Client: Which surface of the target, a PqqD family protein from an Omnitrophica bacterium, does this nanobody cover?

Target: MNLANRRFCKNPDHISRVVDNQAIIVLTKATLSTTEKFFVLNDTGSRVWDLLDGRGGIGHIVRTICKEFDIAEKKAEEDTLEFFEELLKNELISVSDN

Starting nanobody: QVQLVESGGGLVQAGGTLKLSCAASGSIDELDIEAWYRQAPGKQRELVASITDKGQTNYADSVKGRFTISKDNAENTLYLRMNSLKPEDTAVYYCKAIQDSHYFSFLYWGQGTQVTVSS

Predicted structure:
Amino acid sequence: MNLANRRFCKNPDHISRVVDNQAIIVLTKATLSTTEKFFVLNDTGSRVWDLLDGRGGIGHIVRTICKEFDIAEKKAEEDTLEFFEELLKNELISVSDN
Amino acid sequence: QVQLVESGGGLVQAGGTLKLSCAASGSIDELDIEAWYRQAPGKQRELVASITDKGQTNYADSVKGRFTISKDNAENTLYLRMNSLKPEDTAVYYCKAIQDSHYFSFLYWGQGTQVTVSS
Repeated sequence: MNLANRRFCKNPDHISRVVDNQAIIVLTKATLSTTEKFFVLNDTGSRVWDLLDGRGGIGHIVRTICKEFDIAEKKAEEDTLEFFEELLKNELISVSDN
Repeated sequence: QVQLVESGGGLVQAGGTLKLSCAASGSIDELDIEAWYRQAPGKQRELVASITDKGQTNYADSVKGRFTISKDNAENTLYLRMNSLKPEDTAVYYCKAIQDSHYFSFLYWGQGTQVTVSS
């Protein structure tokens, strides 16, 4: 899937929370495995998660991350795409090209 | 997908020995199986022992000198050898693994293995 020109929103079924040390724990759907799996977001990931509101595309998110975290644009793009791929795999976000 | 499979728990008399294992399988790139935790009924899950990739260990005060954590990186398996077991060690023991990325980590817990120490 070419993600660069797409918009994304959080799936309404996700569960997330903010903990005292700023980690966001996002629980994925139950699997066949008995192993429990959690997304634990760092500061950059948490900011990207907050920007997933269906309004902006990935380019807006990348530019925001570059400015706020002083990260080179190419690196921010690569890392953001990797993160989005994992979020899509785990059904935590959906494409929202309305 | 990552699976953590814990084994080696059971019922043992006080003073006895058990060896717990936690084997990881699946998509284990950048996976670090690093710690044993335990949870007794009605209590919070607490750290028992941890080990770094360089072999540096840390133990809860209540288990120092009795428990030994070790790791086999070739087999992606974490161990906890528990000697001189006490009834207070009775709990479900969990292994914890972390798989780091740039914006996030996956945190994994095994299903747990019951350790019961009788008087």

Consultant: The binder's CDR3 pairs backbone to backbone with the target strand around Phe38 and Val40, and reaches helices bearing Asp79, Glu82, Phe83 and Glu86. Numbering is sequential along each chain, not an antibody scheme. All structures and outcomes here are computed, not measured.

Client: Take binder Phe106 to Leu and Leu107 to Gln. Phe106 touches target Lys37, Phe39 and Glu86; Leu107 touches Phe38 and Val40. Should I worry?

Consultant: No, predicted binding improves, making this the current lead. Both keep their partners, and binder Gln111 gains target Thr34. The contacts offer little explanation.

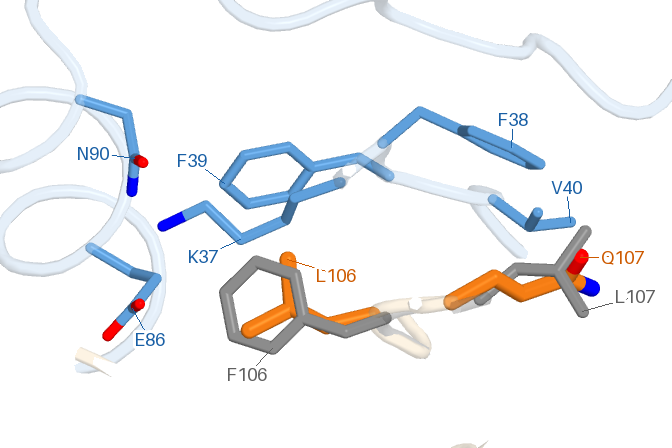
Phe106 to Leu and Leu107 to Gln near Phe38 and Phe39, with old side chains gray, new ones orange and target residues blue. Here and below, any dashes link polar atoms that lie close in one sampled model; the text follows the consensus of the predictions, so the two can differ.

Client: Next, His102 to Arg, Tyr103 to Leu, Phe104 to Ile and Leu106 to Ile. On the target, His102 meets Asn42, Lys75 and Asp79; Tyr103 lies against Thr44, Gly45, Val48, Asp79, Thr80 and Phe83; Phe104 covers Phe39, Leu41, Phe83 and Glu86; Leu106 touches Lys37, Phe39 and Glu86. Briefly, binding?

Consultant: Predicted to improve, so all four enter the current lead. Arg102 forms salt bridges with target Asp79 and Glu82. Leu103 keeps Thr44, Gly45, Asp79 and Phe83, Ile104 keeps every partner, and Ile106 keeps only Phe39. Charge pairing plausibly helps, though no edit is isolated.

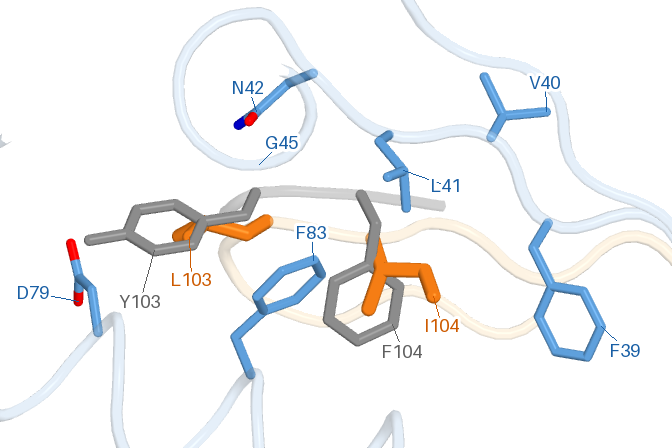
Tyr103 to Leu and Phe104 to Ile near target Phe39, Leu41 and Phe83.

Client: Do Ser101 to His, Leu103 to Asn, Gln107 to Met and Tyr108 to Gln improve binding? Ser101 grazes target Glu82 and Glu86, Leu103 sits against the helices, Gln107 touches Val40, and Tyr108 touches Thr35 and Lys37.

Consultant: No, predicted binding worsens. His101 hydrogen-bonds to target Glu86 and Met107 adds Phe38, but Asn103 loses Thr44 and Asp79, and Gln108 loses Thr35. The lost packing may outweigh the gains.

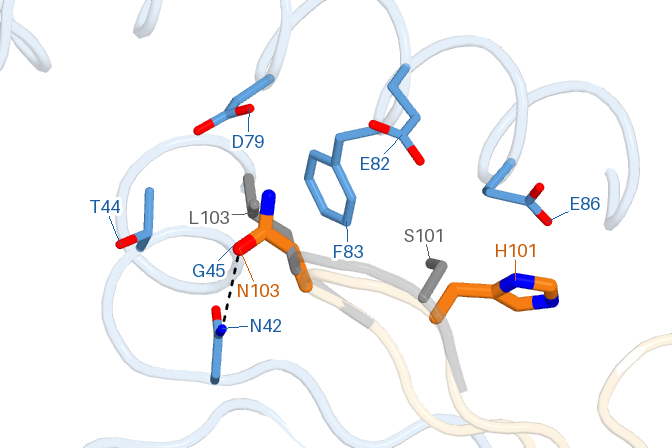
Leu103 to Asn and Ser101 to His near target Asn42, Phe83 and Glu86.

Client: Ser105 pairs with target Val40's backbone, and Ile106 touches Phe39. Would Ser105 to Val with Ile106 to Trp keep, gain or lose binding?

Consultant: Likely lose a great deal; no reliable complex is predicted. Tryptophan may be too bulky, but either edit could be responsible.

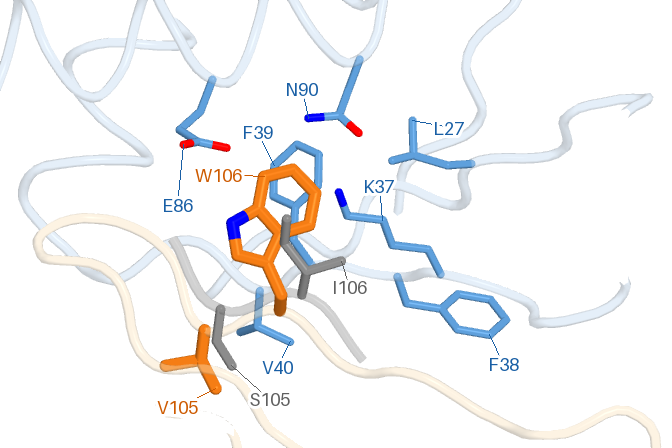
Ile106 to Trp and Ser105 to Val near target Phe39 and Val40.

Client: Do Ser101 to Gly, Ile104 to Lys and Tyr108 to Asn tighten or loosen the modelled complex? Ser101 hardly touches the target, Ile104 covers its Phe39, Leu41 and Phe83, and Tyr108 its Thr35 and Lys37.

Consultant: They loosen it greatly, leaving no trustworthy arrangement. Burying lysine's charge in a hydrophobic patch is one probable cost.

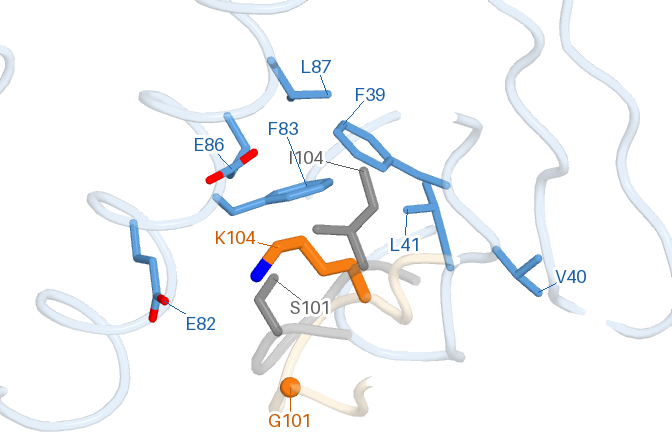
Ile104 to Lys and Ser101 to Gly near target Phe39, Leu41 and Glu86.

Client: What would you expect from Ser101 to Leu, Leu103 to Phe and Tyr108 to Ile? The old residues border target Glu86, Phe83 and Lys37, respectively.

Consultant: Expect weaker binding. Leu101 rests on target Glu86 and Phe103 keeps leucine's partners, but Ile108 only brushes Thr35 and Lys37, perhaps missing the ring's broad face.

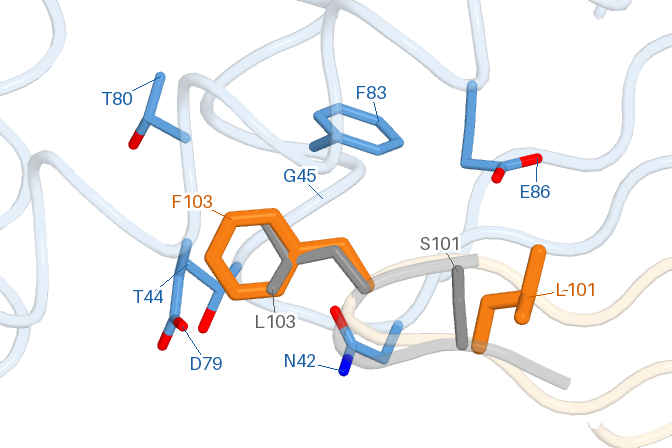
Leu103 to Phe and Ser101 to Leu near target Asp79, Phe83 and Glu86.

Client: Gln107 touches target Val40, and Tyr108 touches Thr35 and Lys37. Could Gln107 to Tyr with Tyr108 to Arg hurt?

Consultant: Yes, binding is predicted to worsen. Tyr107 adds packing on target Phe38, but Arg108 loses Thr35 and probably repels the positively charged Lys37.

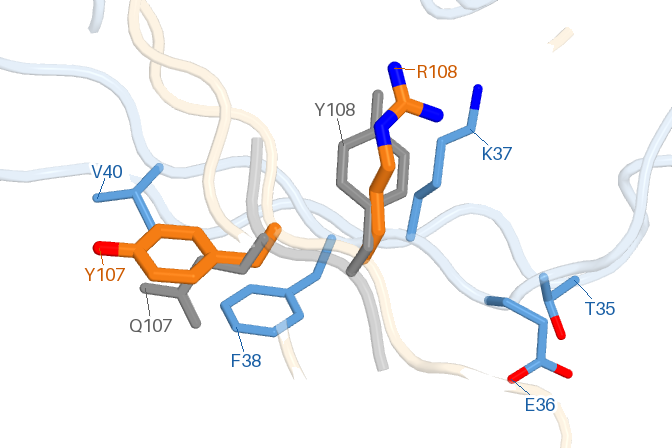
Gln107 to Tyr and Tyr108 to Arg near target Lys37 and Phe38.

Client: Ile106 to Leu and Tyr108 to Asn, where the old residues touch target Phe39 and Thr35 with Lys37, respectively: the effect?

Consultant: A large predicted loss. Leu106 adds target Lys37, while Asn108 trades its packing for a hydrogen bond to Lys37. An earlier lead carries Leu106, so suspicion falls on losing the ring.

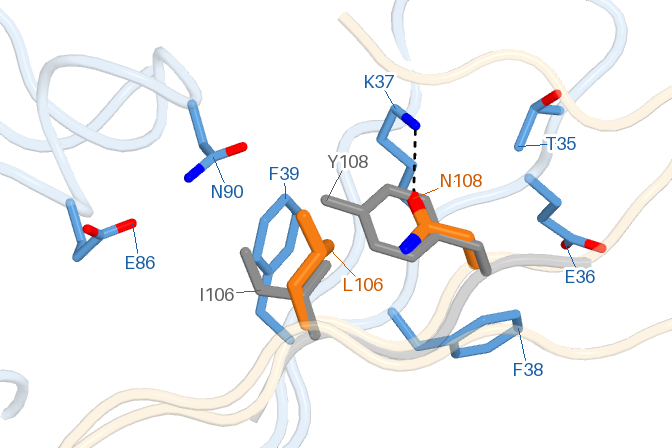
Ile106 to Leu and Tyr108 to Asn near target Thr35, Lys37 and Phe39.

Client: Do Arg102 to Lys, Leu103 to Ile, Ile104 to Val and Tyr108 to Phe help? Arg102 bridges target Asp79 and Glu82, Leu103 touches Thr44 and Gly45, Ile104 reaches Phe83, and Tyr108 rests on Lys37.

Consultant: No, predicted binding falls. Phe108 keeps its contacts, but Lys102 makes no salt bridges, Ile103 shifts toward target Glu82 and Glu86, and Val104 loses Phe83. The loop apparently fits the helices less well.

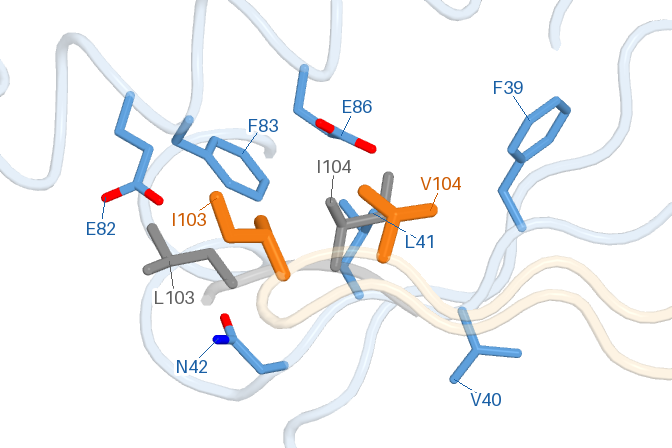
Leu103 to Ile and Ile104 to Val near target Leu41, Phe83 and Glu86.

Client: Ile104 and Ile106 both touch target Phe39. Is binding kept, gained or lost with Ile104 to Tyr and Ile106 to Thr?

Consultant: Likely lost in part. Tyr104 keeps the same partners and Thr106 adds target Lys37, but binder Arg102 lets go of Glu82. That, or a more polar neighbor for Phe39, may be the cost.

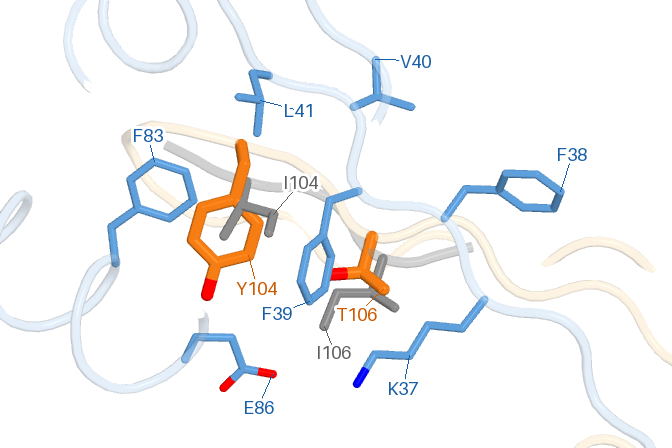
Ile104 to Tyr and Ile106 to Thr near target Lys37, Phe39 and Phe83.

Client: Leu103 and Ser105 pair with the backbone of target Asn42 and Val40. Do Leu103 to Val and Ser105 to Leu tighten or loosen the modelled complex?

Consultant: They loosen it. Leu105 keeps its pairing, but Val103 loses its own and shifts toward target Glu82 and Glu86. Binder Arg102 loses its bonds to Asn42 and Asp79, suggesting a displaced loop.

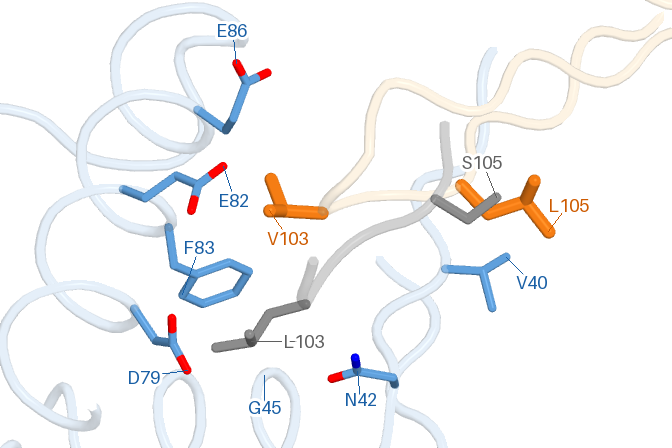
Leu103 to Val and Ser105 to Leu near target Val40, Asn42 and Phe83.

Client: What would you expect from Leu103 to Val with Ile104 to Phe? Both old residues touch target Phe83.

Consultant: Weaker binding, probably. Phe104 adds target Asn90, but Val103 and binder Arg102 suffer the same losses again. Since Ile103 also shifts, branching beside the backbone seems unsuitable here.

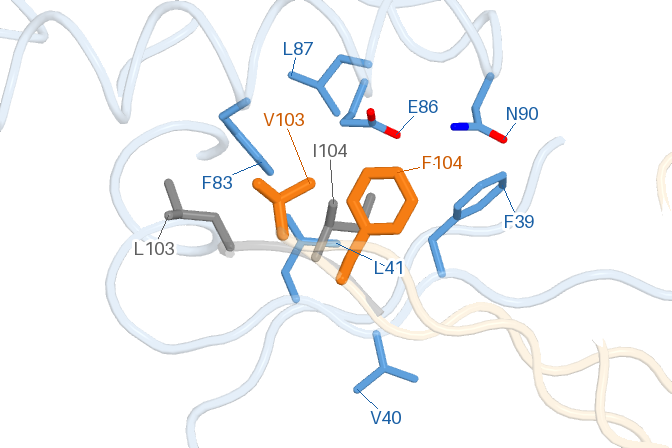
Ile104 to Phe and Leu103 to Val near target Phe39, Phe83 and Asn90.

Client: Should Glu34 to Met, Ile104 to Tyr and Gln107 to Leu worry me? Binder Glu34, in CDR1, has no steady contact; Ile104 covers the target's Phe39 patch, and Gln107 touches Val40.

Consultant: No, predicted binding stays about level, and the current lead stands. Met34 has no steady contact either, and Leu107 keeps target Val40. Tyr104 hydrogen-bonds to Glu82, perhaps offsetting binder Arg102's lost bridge there.

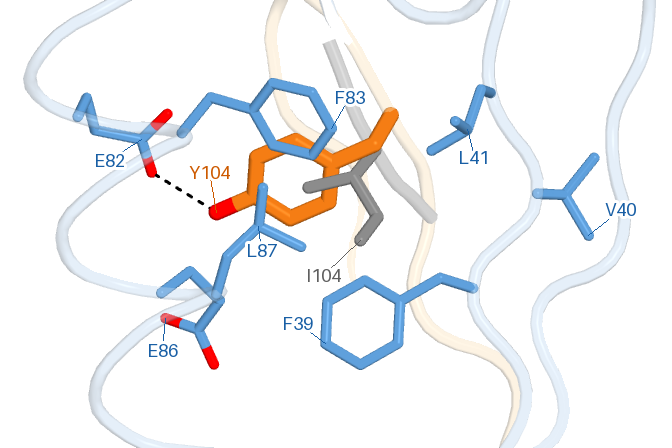
Ile104 to Tyr near target Phe39, Glu82 and Phe83.

Client: Ser105 and Gln107 pair with the backbone of target Val40 and Phe38. Briefly, Ser105 to Pro with Gln107 to Ile?

Consultant: Predicted binding is badly impaired, with no dependable complex. Proline lacks a backbone NH, so it probably breaks the strand pairing.

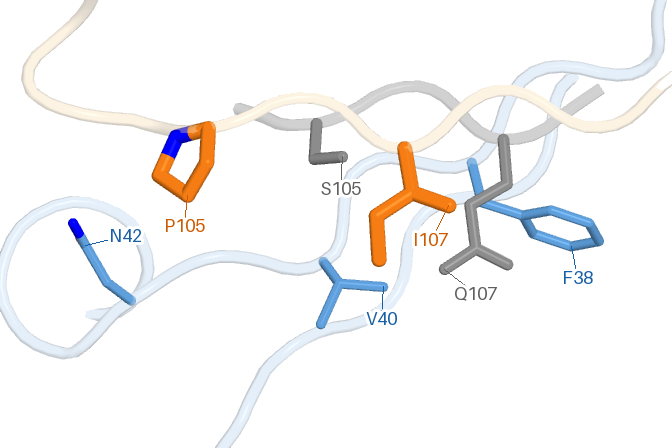
Gln107 to Ile and Ser105 to Pro near target Phe38 and Val40.

Client: Do Arg102 to Lys, Ile106 to Asp and Tyr108 to Leu improve things? The old residues meet the target's acidic helix, Phe39 and Lys37, respectively.

Consultant: No, predicted binding is far worse, and no convincing complex emerges. Aspartate between hydrophobic Phe39 and acidic Glu86 on the target looks unfavorable, as does losing the ring.

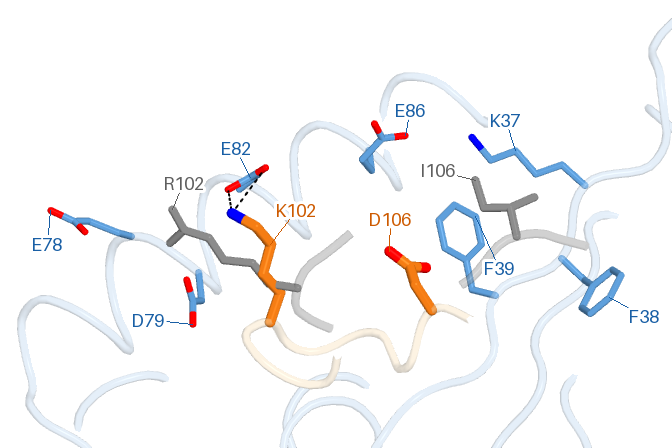
Arg102 to Lys and Ile106 to Asp near target Phe39, Glu82 and Glu86.

Client: Arg102 bridges target Asp79 and Glu82, and Gln107 touches Val40. Would Arg102 to Lys with Gln107 to Leu keep, gain or lose binding?

Consultant: Likely keep it, without replacing the current lead. Lys102 holds both salt bridges and Leu107 keeps target Val40, so lysine can apparently serve here.

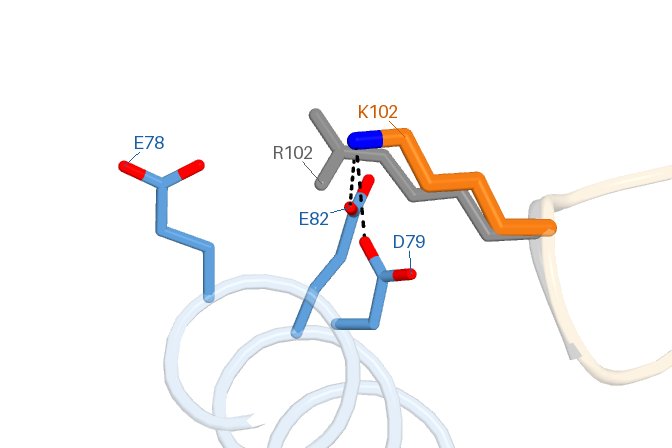
Arg102 to Lys near target Glu78, Asp79 and Glu82.

Client: And Arg102 to Lys with Tyr108 to Arg, starting from those same bridges and the packing on target Thr35 and Lys37: tighter or looser?

Consultant: Much looser in the model. Lys102 again keeps both bridges, which points to Arg108, losing target Thr35 and facing Lys37's like charge.

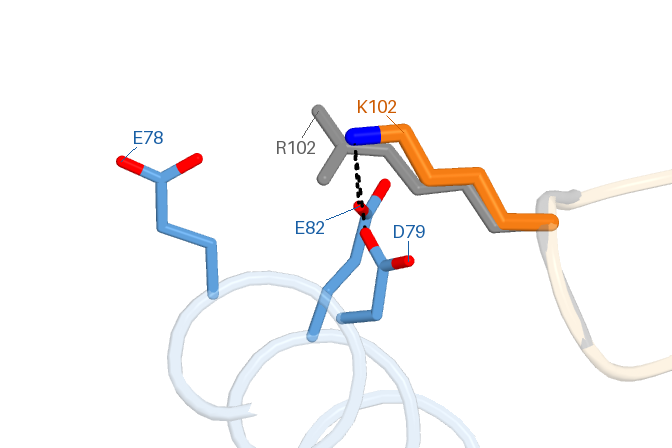
Arg102 to Lys near target Glu78, Asp79 and Glu82.

Client: What would you expect from Leu31 to Phe, Ile33 to Glu and Gln107 to Ile? The two CDR1 residues have no steady contact; Gln107 pairs with target Phe38 and touches Val40.

Consultant: Expect stronger binding; this becomes the current lead. Phe31 and Glu33 still lack steady contacts, and Ile107 keeps only the backbone pairing, so contacts don't explain the gain. Isoleucine's preference for strands might contribute.

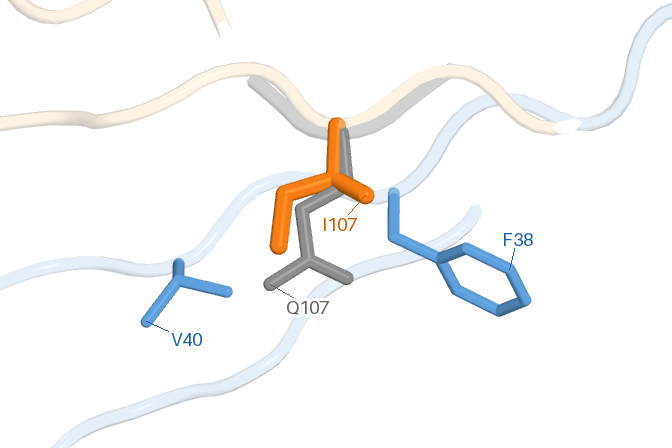
Gln107 to Ile near target Phe38 and Val40.

Client: Which design is best overall?

Consultant: That one, with a confidently modelled interface and predicted binding far better than the start's. It carries Phe31, Glu33, Arg102, Leu103, Ile104, Ile106 and Ile107.

Final nanobody: QVQLVESGGGLVQAGGTLKLSCAASGSIDEFDEEAWYRQAPGKQRELVASITDKGQTNYADSVKGRFTISKDNAENTLYLRMNSLKPEDTAVYYCKAIQDSRLISIIYWGQGTQVTVSS

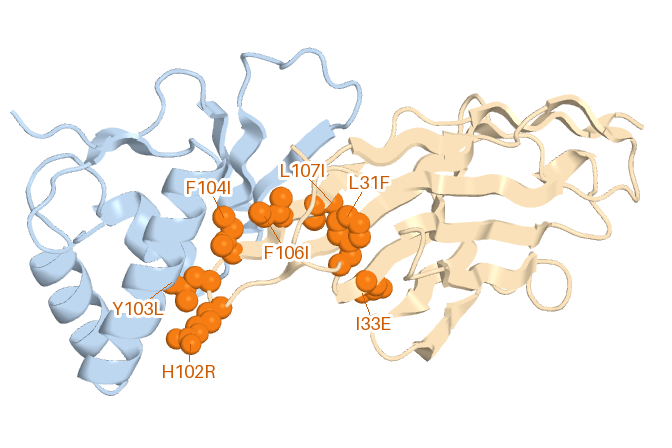
The whole final complex, target pale blue and binder pale orange, with side chains that differ from the start as orange spheres.

Client: What does this target want from a binder?

Consultant: The predictions favor unbroken backbone pairing from binder positions 103, 105, 107 and 109 to target Asn42, Val40, Phe38 and Glu36, with varied side chains tolerated at 107. They favor a positive charge at 102 for target Asp79 and Glu82, leucine at 103 against Gly45 and Phe83, hydrophobic residues such as isoleucine at 104 and 106 over Phe39, and tyrosine's ring at 108 on Thr35 and Lys37.

They disfavor valine or isoleucine at 103, charges at 104 or 106, proline at 105, and arginine or small side chains at 108. Because the edits come in groups, each preference is an inference.